# Shaping a minibinder against a DUF86 domain-containing protein

The target, a DUF86 domain-containing protein: MELVEEHLKELKKYLDVWKKYKKEVKFWDFYENIDVQNMVLHCLFVAIQSAIDVANDIIVMKNLEEPSTYKESFEILRKNKIIPERLAKNLMALAGFRNIIAHLYFRVDTEKAYRVLKAGDRHLEEFFKIVRKFAKK

The starting design, an 87-residue minibinder: SKEEILKIVNDGKAIVEEAAKTGKFITAPELHDMLKAKLEAVGATEEEMKKSVNEVIDAQVAAKIKADAEAAGIDENDVMEEILNHN

Backbone model:
Amino acid sequence: MELVEEHLKELKKYLDVWKKYKKEVKFWDFYENIDVQNMVLHCLFVAIQSAIDVANDIIVMKNLEEPSTYKESFEILRKNKIIPERLAKNLMALAGFRNIIAHLYFRVDTEKAYRVLKAGDRHLEEFFKIVRKFAKK
Amino acid sequence: SKEEILKIVNDGKAIVEEAAKTGKFITAPELHDMLKAKLEAVGATEEEMKKSVNEVIDAQVAAKIKADAEAAGIDENDVMEEILNHN
């Protein structure tokens, strides 16, 4: 199985989990309960990281410019017309959030994270639908 | 009492929707404190209070997304940068 297929499967898996948490997790449960925070933030982190991994796989497959940051991976896809500008901007914002989870976990703003939980999954869904064709090549 | 709870929730939604029009976001502790006193006064159970506060918070999230999108001149589905770069 190609590496991009593995990363696409991981993205789809955690996107499905994200959609479940979007429906089931309520604000006060997320706000008061560190176990719920850890559960949700892990899901968001892995989903976003998987999207970055897919983007980097595509960059390698297409022999595109090498990114210097995770945000740049989505900009390179945009510059090469693989994804539209509006999607790239939202994915780059999510990549920034992933960096906060990875490196500054104690600074994760719970209210902002809840808003990302409720509004961010659609960008990963759109990304998945655009790029899933690369697994069949 | 259910009617009284519904009125408190609807009034809370109106408050957060109006605040969002001016770029304000009422923090979750403030919103909880504001609603808790009113809900307790009409005999709401702990479960009813949690549900009511969550409903008003979700309404504020939706209203803020719409207001941020309008201010930026973009689609409300594309506000991730506004969420993550503004308080």

The site is mostly helical. At one end, target F27, W28 and Y31 offer aromatic surfaces to binder helices 2 and 3. Helix 3 continues past target Y114 and R115. Binder helix 4 meets a largely nonpolar patch of target A93, L94, F97, V116, A119 and G120, bordered by N90 and H123.

Every structure and every effect on binding here comes from computation, not experiment.

## Trial 1

Q: How is T27→R/M80→T/L84→E/H86→D expected to bind relative to the starting design, our first incumbent?

A: Likely worse, so the incumbent stays. Binder M80 and L84 cover the target's nonpolar patch, while loop residues T27 and H86 only graze the target. Shortening M80 and charging L84 plausibly spoil that coverage, but the variant has no reliable pose, and no single mutation can be blamed.

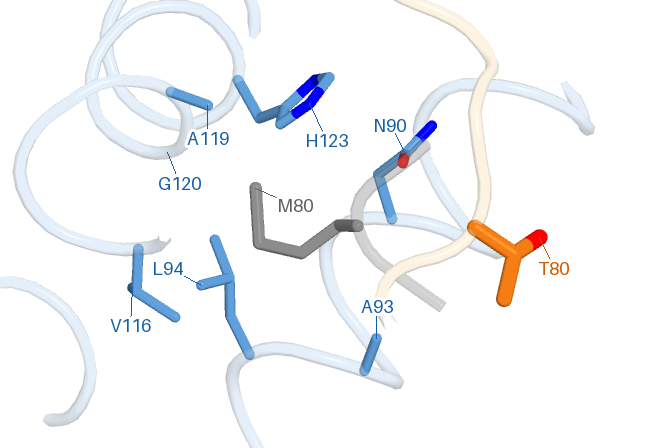
M80→T, overlaid on the earlier pose near target N90, L94 and H123, with the old side chain gray, the new one orange and target residues blue. Throughout, dashed lines are the polar contacts of just the one model drawn; the text goes by what most predictions agree on, which may be fewer bonds.

## Trial 2

Q: Suppose someone claims that N54→H makes a better predicted binder. Do you agree?

A: Disagree; it is predicted to bind worse. Binder N54, in helix 3, hydrogen-bonds to the backbone of target F27 and W28. Histidine cannot be confidently placed, but its bulkier ring may fit poorly so close to the target's main chain.

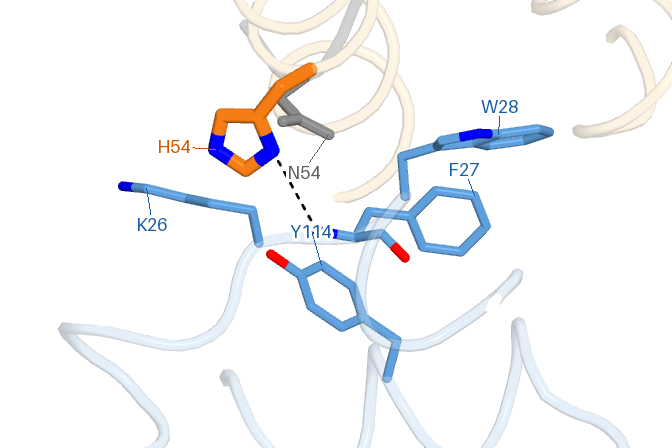
N54→H beside target K26, F27, W28 and Y114.

## Trial 3

Q: Does V79→F/M80→I hold the target more tightly in the model?

A: Seemingly not; its predicted grip loosens greatly. In helix 4, binder V79 merely brushes target N90, whereas M80 reaches into the nonpolar patch. No dependable pose emerges. Branched isoleucine may lack methionine's reach, though the added phenylalanine could also be responsible.

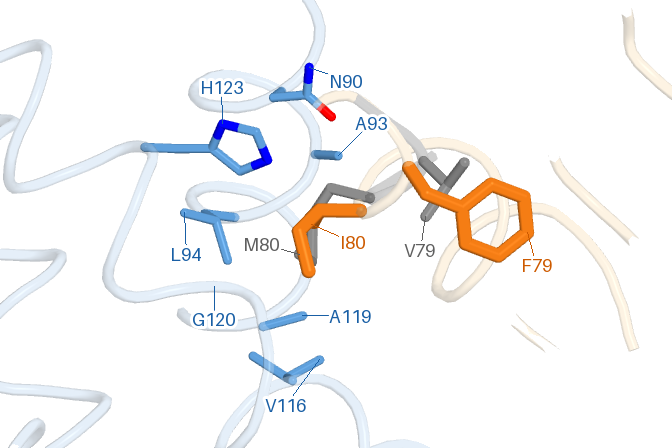
M80→I and V79→F near target N90, L94, V116 and H123.

## Trial 4

Q: Is H32→E/M80→Q/E81→D/I83→L predicted to improve on the incumbent?

A: No, a step backward. In the incumbent, binder H32 rests against target W28, I83 lies against target R115, and E81 makes only glancing contact. Glutamine at 80 would bring a polar amide to mostly nonpolar surroundings. That is a plausible cost, but the pose is uncertain and the effects are inseparable.

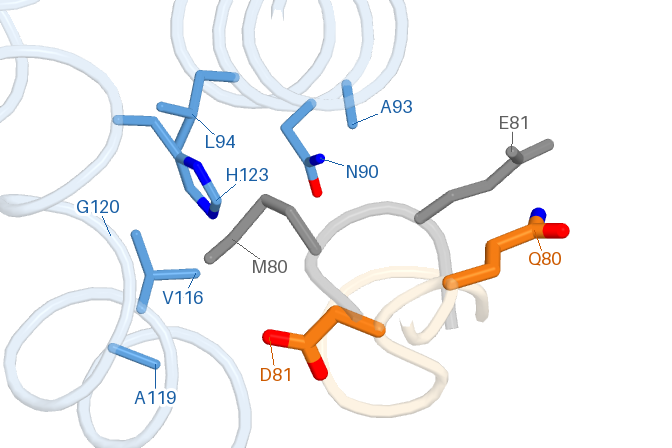
M80→Q and E81→D, overlaid on the earlier pose near target N90, A93 and L94.

## Trial 5

Q: What binding outcome should we expect from T27→N/A28→I/H32→V/D78→N?

A: Likely comparable to the incumbent, which stays. Binder I28 still meets target F27 and E111 but lacks alanine's backbone hydrogen bond. V32 gives up target W28, and N78 loses the hydrogen bond to target N90. New contacts may compensate: binder K36 reaches target W28, and E81 engages target K89 and N90.

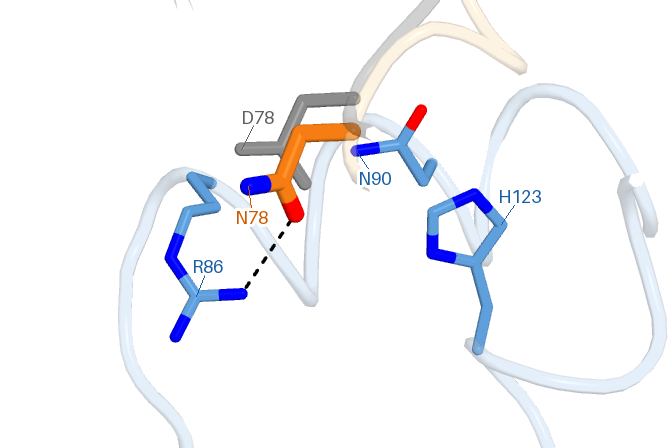
D78→N with target R86, N90 and H123.

## Trial 6

Q: The claim is that V61→D binds better in the model. Agree or disagree?

A: Disagree; it is predicted to bind far worse. Binder V61, in helix 3, lies against target R115. An acid beside arginine sounds attractive, yet no trustworthy pose results. Arginine also has a hydrocarbon stalk, and the likely lesson is that this position needs nonpolar contact.

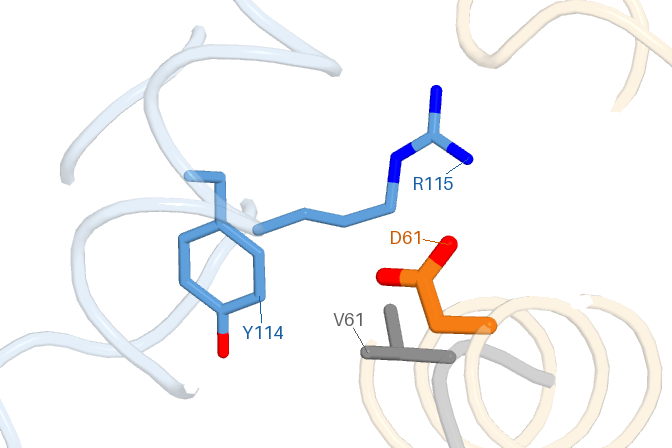
V61→D beside target Y114 and R115.

## Trial 7

Q: Is V53→A/L84→A expected to grip the target more firmly?

A: Seemingly not; the modelled hold weakens sharply. Binder V53 only skims target W28, but L84 sits against target A93, F97 and V116. Both mutations remove hydrophobic surface, and the binder's placement becomes uncertain. Leucine's fuller engagement makes it the likelier loss, although this pair cannot establish that.

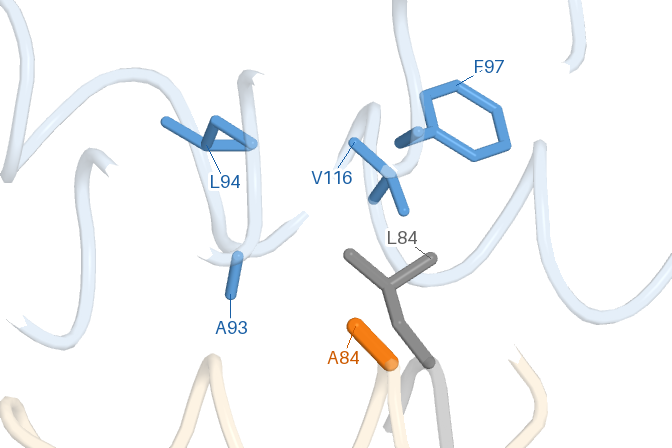
L84→A with target A93, L94, F97 and V116.

## Trial 8

Q: Would you predict V53→W/I65→W/D78→S/M80→W to be an improvement?

A: No, the prediction is a large step backward, with no settled pose. Tryptophans replace two lightly engaged helix 3 residues and the closely surrounded M80. Serine replaces the loop aspartate that meets target R86 and N90. Crowding is a reasonable guess, with the loop change possibly adding to it.

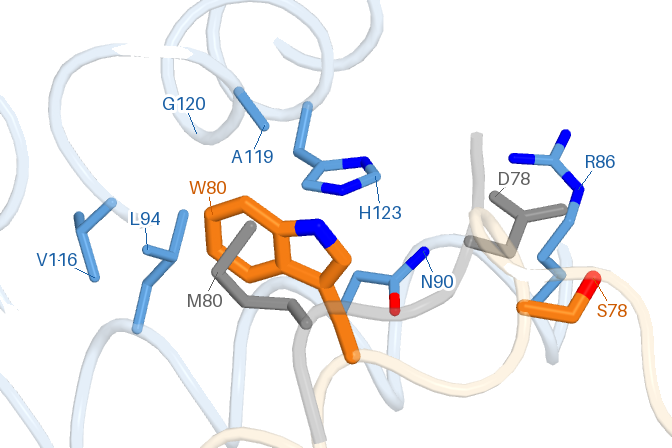
M80→W and D78→S near target R86, N90, L94 and H123.

## Trial 9

Q: Where does the expected binding of P29→D/I65→Q/D68→E/E82→Q stand against the incumbent?

A: Likely much improved, and all four mutations carry forward. In helix 2, binder D29 keeps proline's contact with target Y31 and adds a hydrogen bond. In helix 3, E68 forms a salt bridge with target R115, where the shorter aspartate has no steady contact. Binder K64 also settles against that arginine, although D78 loses its hydrogen bond to target N90.

Binder Q65 remains peripheral and Q82 has no lasting partner. The new polar bonds are therefore the likeliest explanation, but neither is tested alone.

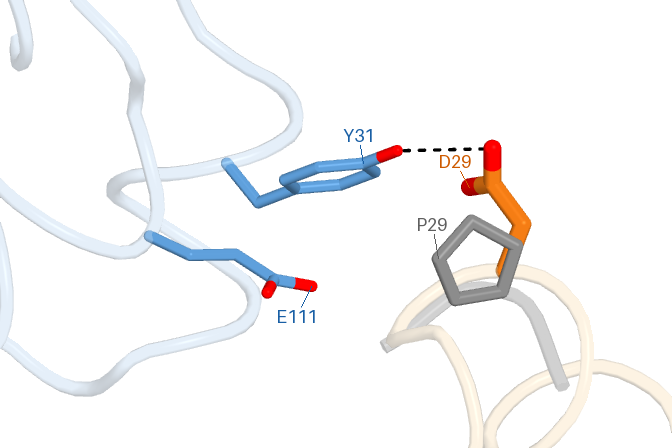
P29→D with target Y31 and E111.

## Trial 10

Q: Would you agree that M80→T alone makes a better predicted binder than the new incumbent?

A: Disagree; computed binding is worse. Threonine keeps the backbone hydrogen bond to target N90 and even forms a hydrogen bond with target H123. However, it no longer reaches target A119 and G120, and binder N77 loses its backbone bond to H123. The new polar contact apparently cannot replace methionine's reach.

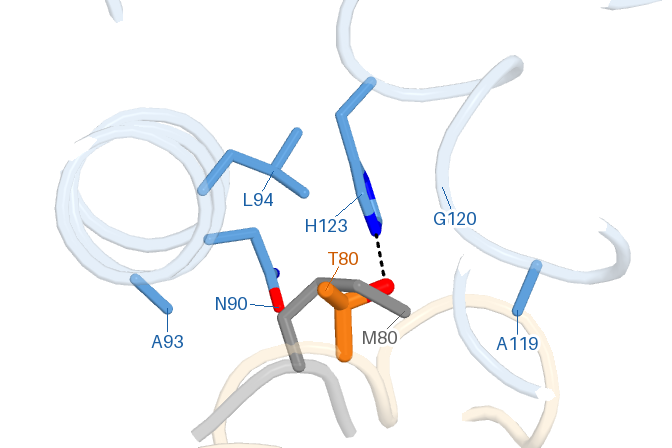
M80→T among target N90, L94, A119, G120 and H123.

## Trial 11

Q: Does M80→F tighten the modelled hold?

A: Seemingly not; the predicted grip is far looser. Phenylalanine is large and hydrophobic, yet yields no convincing pose. Presumably a rigid ring cannot follow the path that flexible methionine takes among target L94, A119, G120 and H123. Shape seems to matter as well as hydrophobicity.

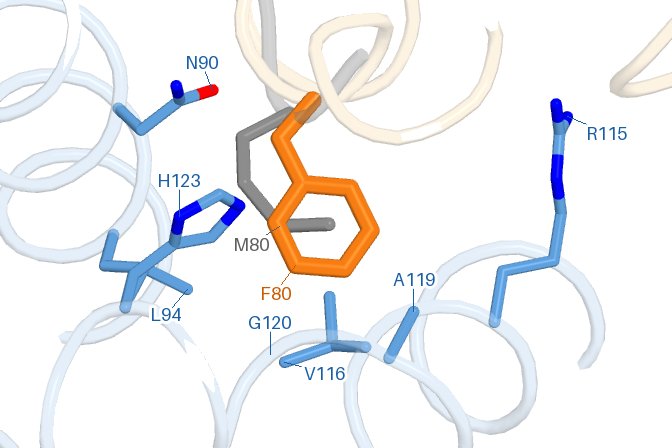
M80→F among target N90, L94, V116, A119 and H123.

## Trial 12

Q: Can you tell me whether V61→L is predicted to improve on the incumbent?

A: Yes, an improvement, and it carries forward. Leucine retains contact with target R115 and extends to E111 and Y114, although binder N77 loses its hydrogen bond to target R122. Together with the aspartate result, this suggests that position 61 rewards nonpolar surface and has room beyond valine.

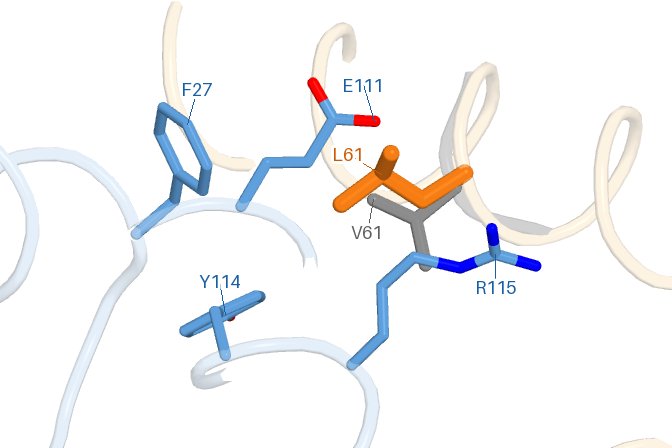
V61→L with target F27, E111, Y114 and R115.

## Trial 13

Q: How should we expect D58→E/E68→W/V79→F/M80→E to affect binding?

A: It is likely severely impaired. The pose shifts: binder F79 takes over the nonpolar patch, while E80 lies against target K89 and A93. W68 forfeits the salt bridge to target R115, and L61 trades its packing against that arginine for a backbone hydrogen bond. E58 keeps a hydrogen bond to target Y114. Refilling the patch from a neighbouring position apparently cannot offset the other changes.

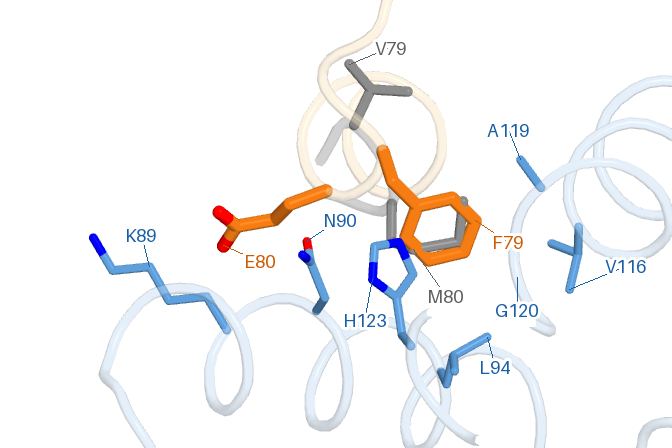
M80→E and V79→F near target K89, N90, L94 and H123.

## Trial 14

Q: Consider the claim that E46→V/N54→D is a better binder in the model. Agree or disagree?

A: Agree, it is predicted to bind better, and both mutations join the incumbent. Aspartate, unlike histidine, closely matches asparagine's shape. Binder D54 preserves the hydrogen bond to the backbone of target W28 and now nestles against target K26 and W28; the lysine may favor its negative charge. Binder V46 makes no steady target contact, but an indirect contribution remains possible.

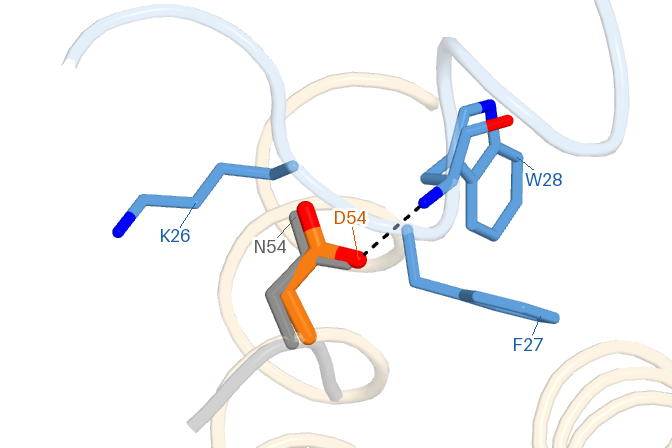
N54→D beside target K26, F27 and W28.

## Trial 15

Q: Is Q65→A computed to hold on more tightly?

A: Seemingly not; its predicted grip stays similar, and Q65 is retained. This helix 3 glutamine only brushes target R115 and A119, and alanine still grazes R115. There appears to be little to lose by trimming it.

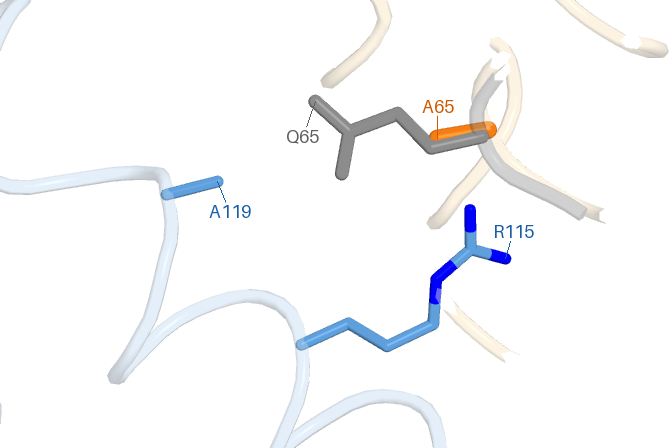
Q65→A near target R115 and A119.

## Trial 16

Q: Is D58→T a predicted improvement on the incumbent?

A: No, roughly equal, so D58 stays. By now this helix 3 aspartate only skirts target K26 and Y114, and threonine has no consistent partner. Binder D54 also loses its hydrogen bond and packing with target W28. The contacts do not explain why that costs so little.

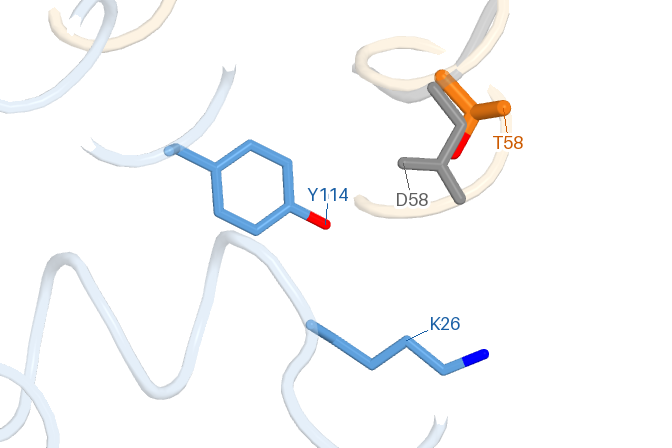
D58→T near target K26 and Y114.

## Trial 17

Q: What is the expected binding outcome of H32→F/V53→L/D58→Y/K64→E?

A: Likely greatly impaired, so the incumbent stands. There, binder H32 touches target F27, W28, Y31 and E32, hydrogen-bonding to that glutamate. Phenylalanine cannot make this bond and keeps only W28, which binder L53 ceases to contact. At binder position 64, a salt bridge to target E111 gives way to one with R115, while Y58 gains a hydrogen bond to target Y114. Losses around the aromatic patch may outweigh the gains, though no mutation is isolated.

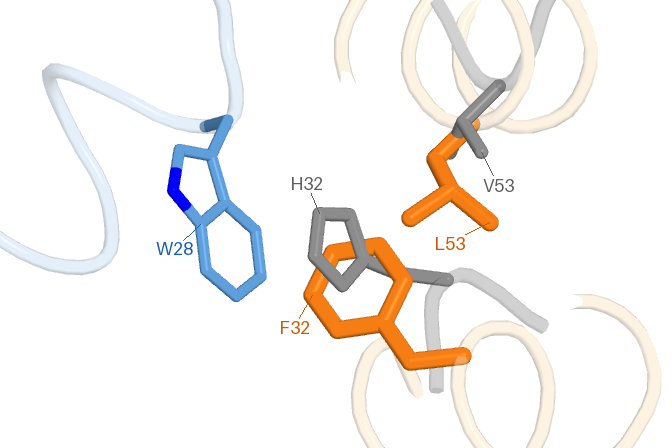
H32→F and V53→L beside target W28, with the old binder overlaid on the new pose.

## What the target wants

The best design overall comes from trial 14: SKEEILKIVNDGKAIVEEAAKTGKFITADELHDMLKAKLEAVGATVEEMKKSVDEVIDAQLAAKQKAEAEAAGIDENDVMEQILNHN

It carries P29→D/E46→V/N54→D/V61→L/I65→Q/D68→E/E82→Q, has a confidently modelled interface, and is predicted to bind far better than the start.

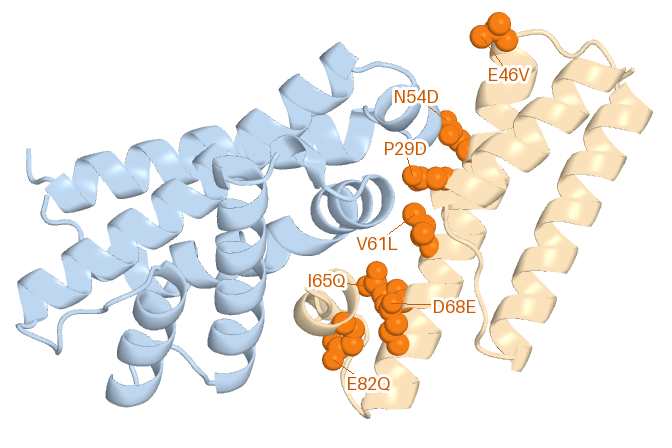
The final complex, with the target pale blue, the binder pale orange and side chains that differ from the start as orange spheres.

On the target's nonpolar patch, the predictions favor flexible methionine at binder position 80 and, less certainly, leucine at 84. Nearby, binder N77 and D78 supply polar partners for target R122 and R86. Around target R115, they favor leucine at 61 and a design whose glutamate at 68 is long enough to form a salt bridge.

At the aromatic end, the favored design places binder A28 and I57 against target F27, and V53 against target W28. Compact polar side chains complete the fit: aspartate at 29 beside target Y31, histidine at 32 bonded to target E32, and aspartate at 54 against the backbone of target W28. These three preferences rest on combined mutations, and one variant gives up H32 at little predicted cost.

Binder positions 58 and 65 tolerate threonine and alanine, respectively. The predictions argue against shortening M80 or replacing it with a ring, against aspartate at 61 or histidine at 54, and, more tentatively, against shrinking or charging L84.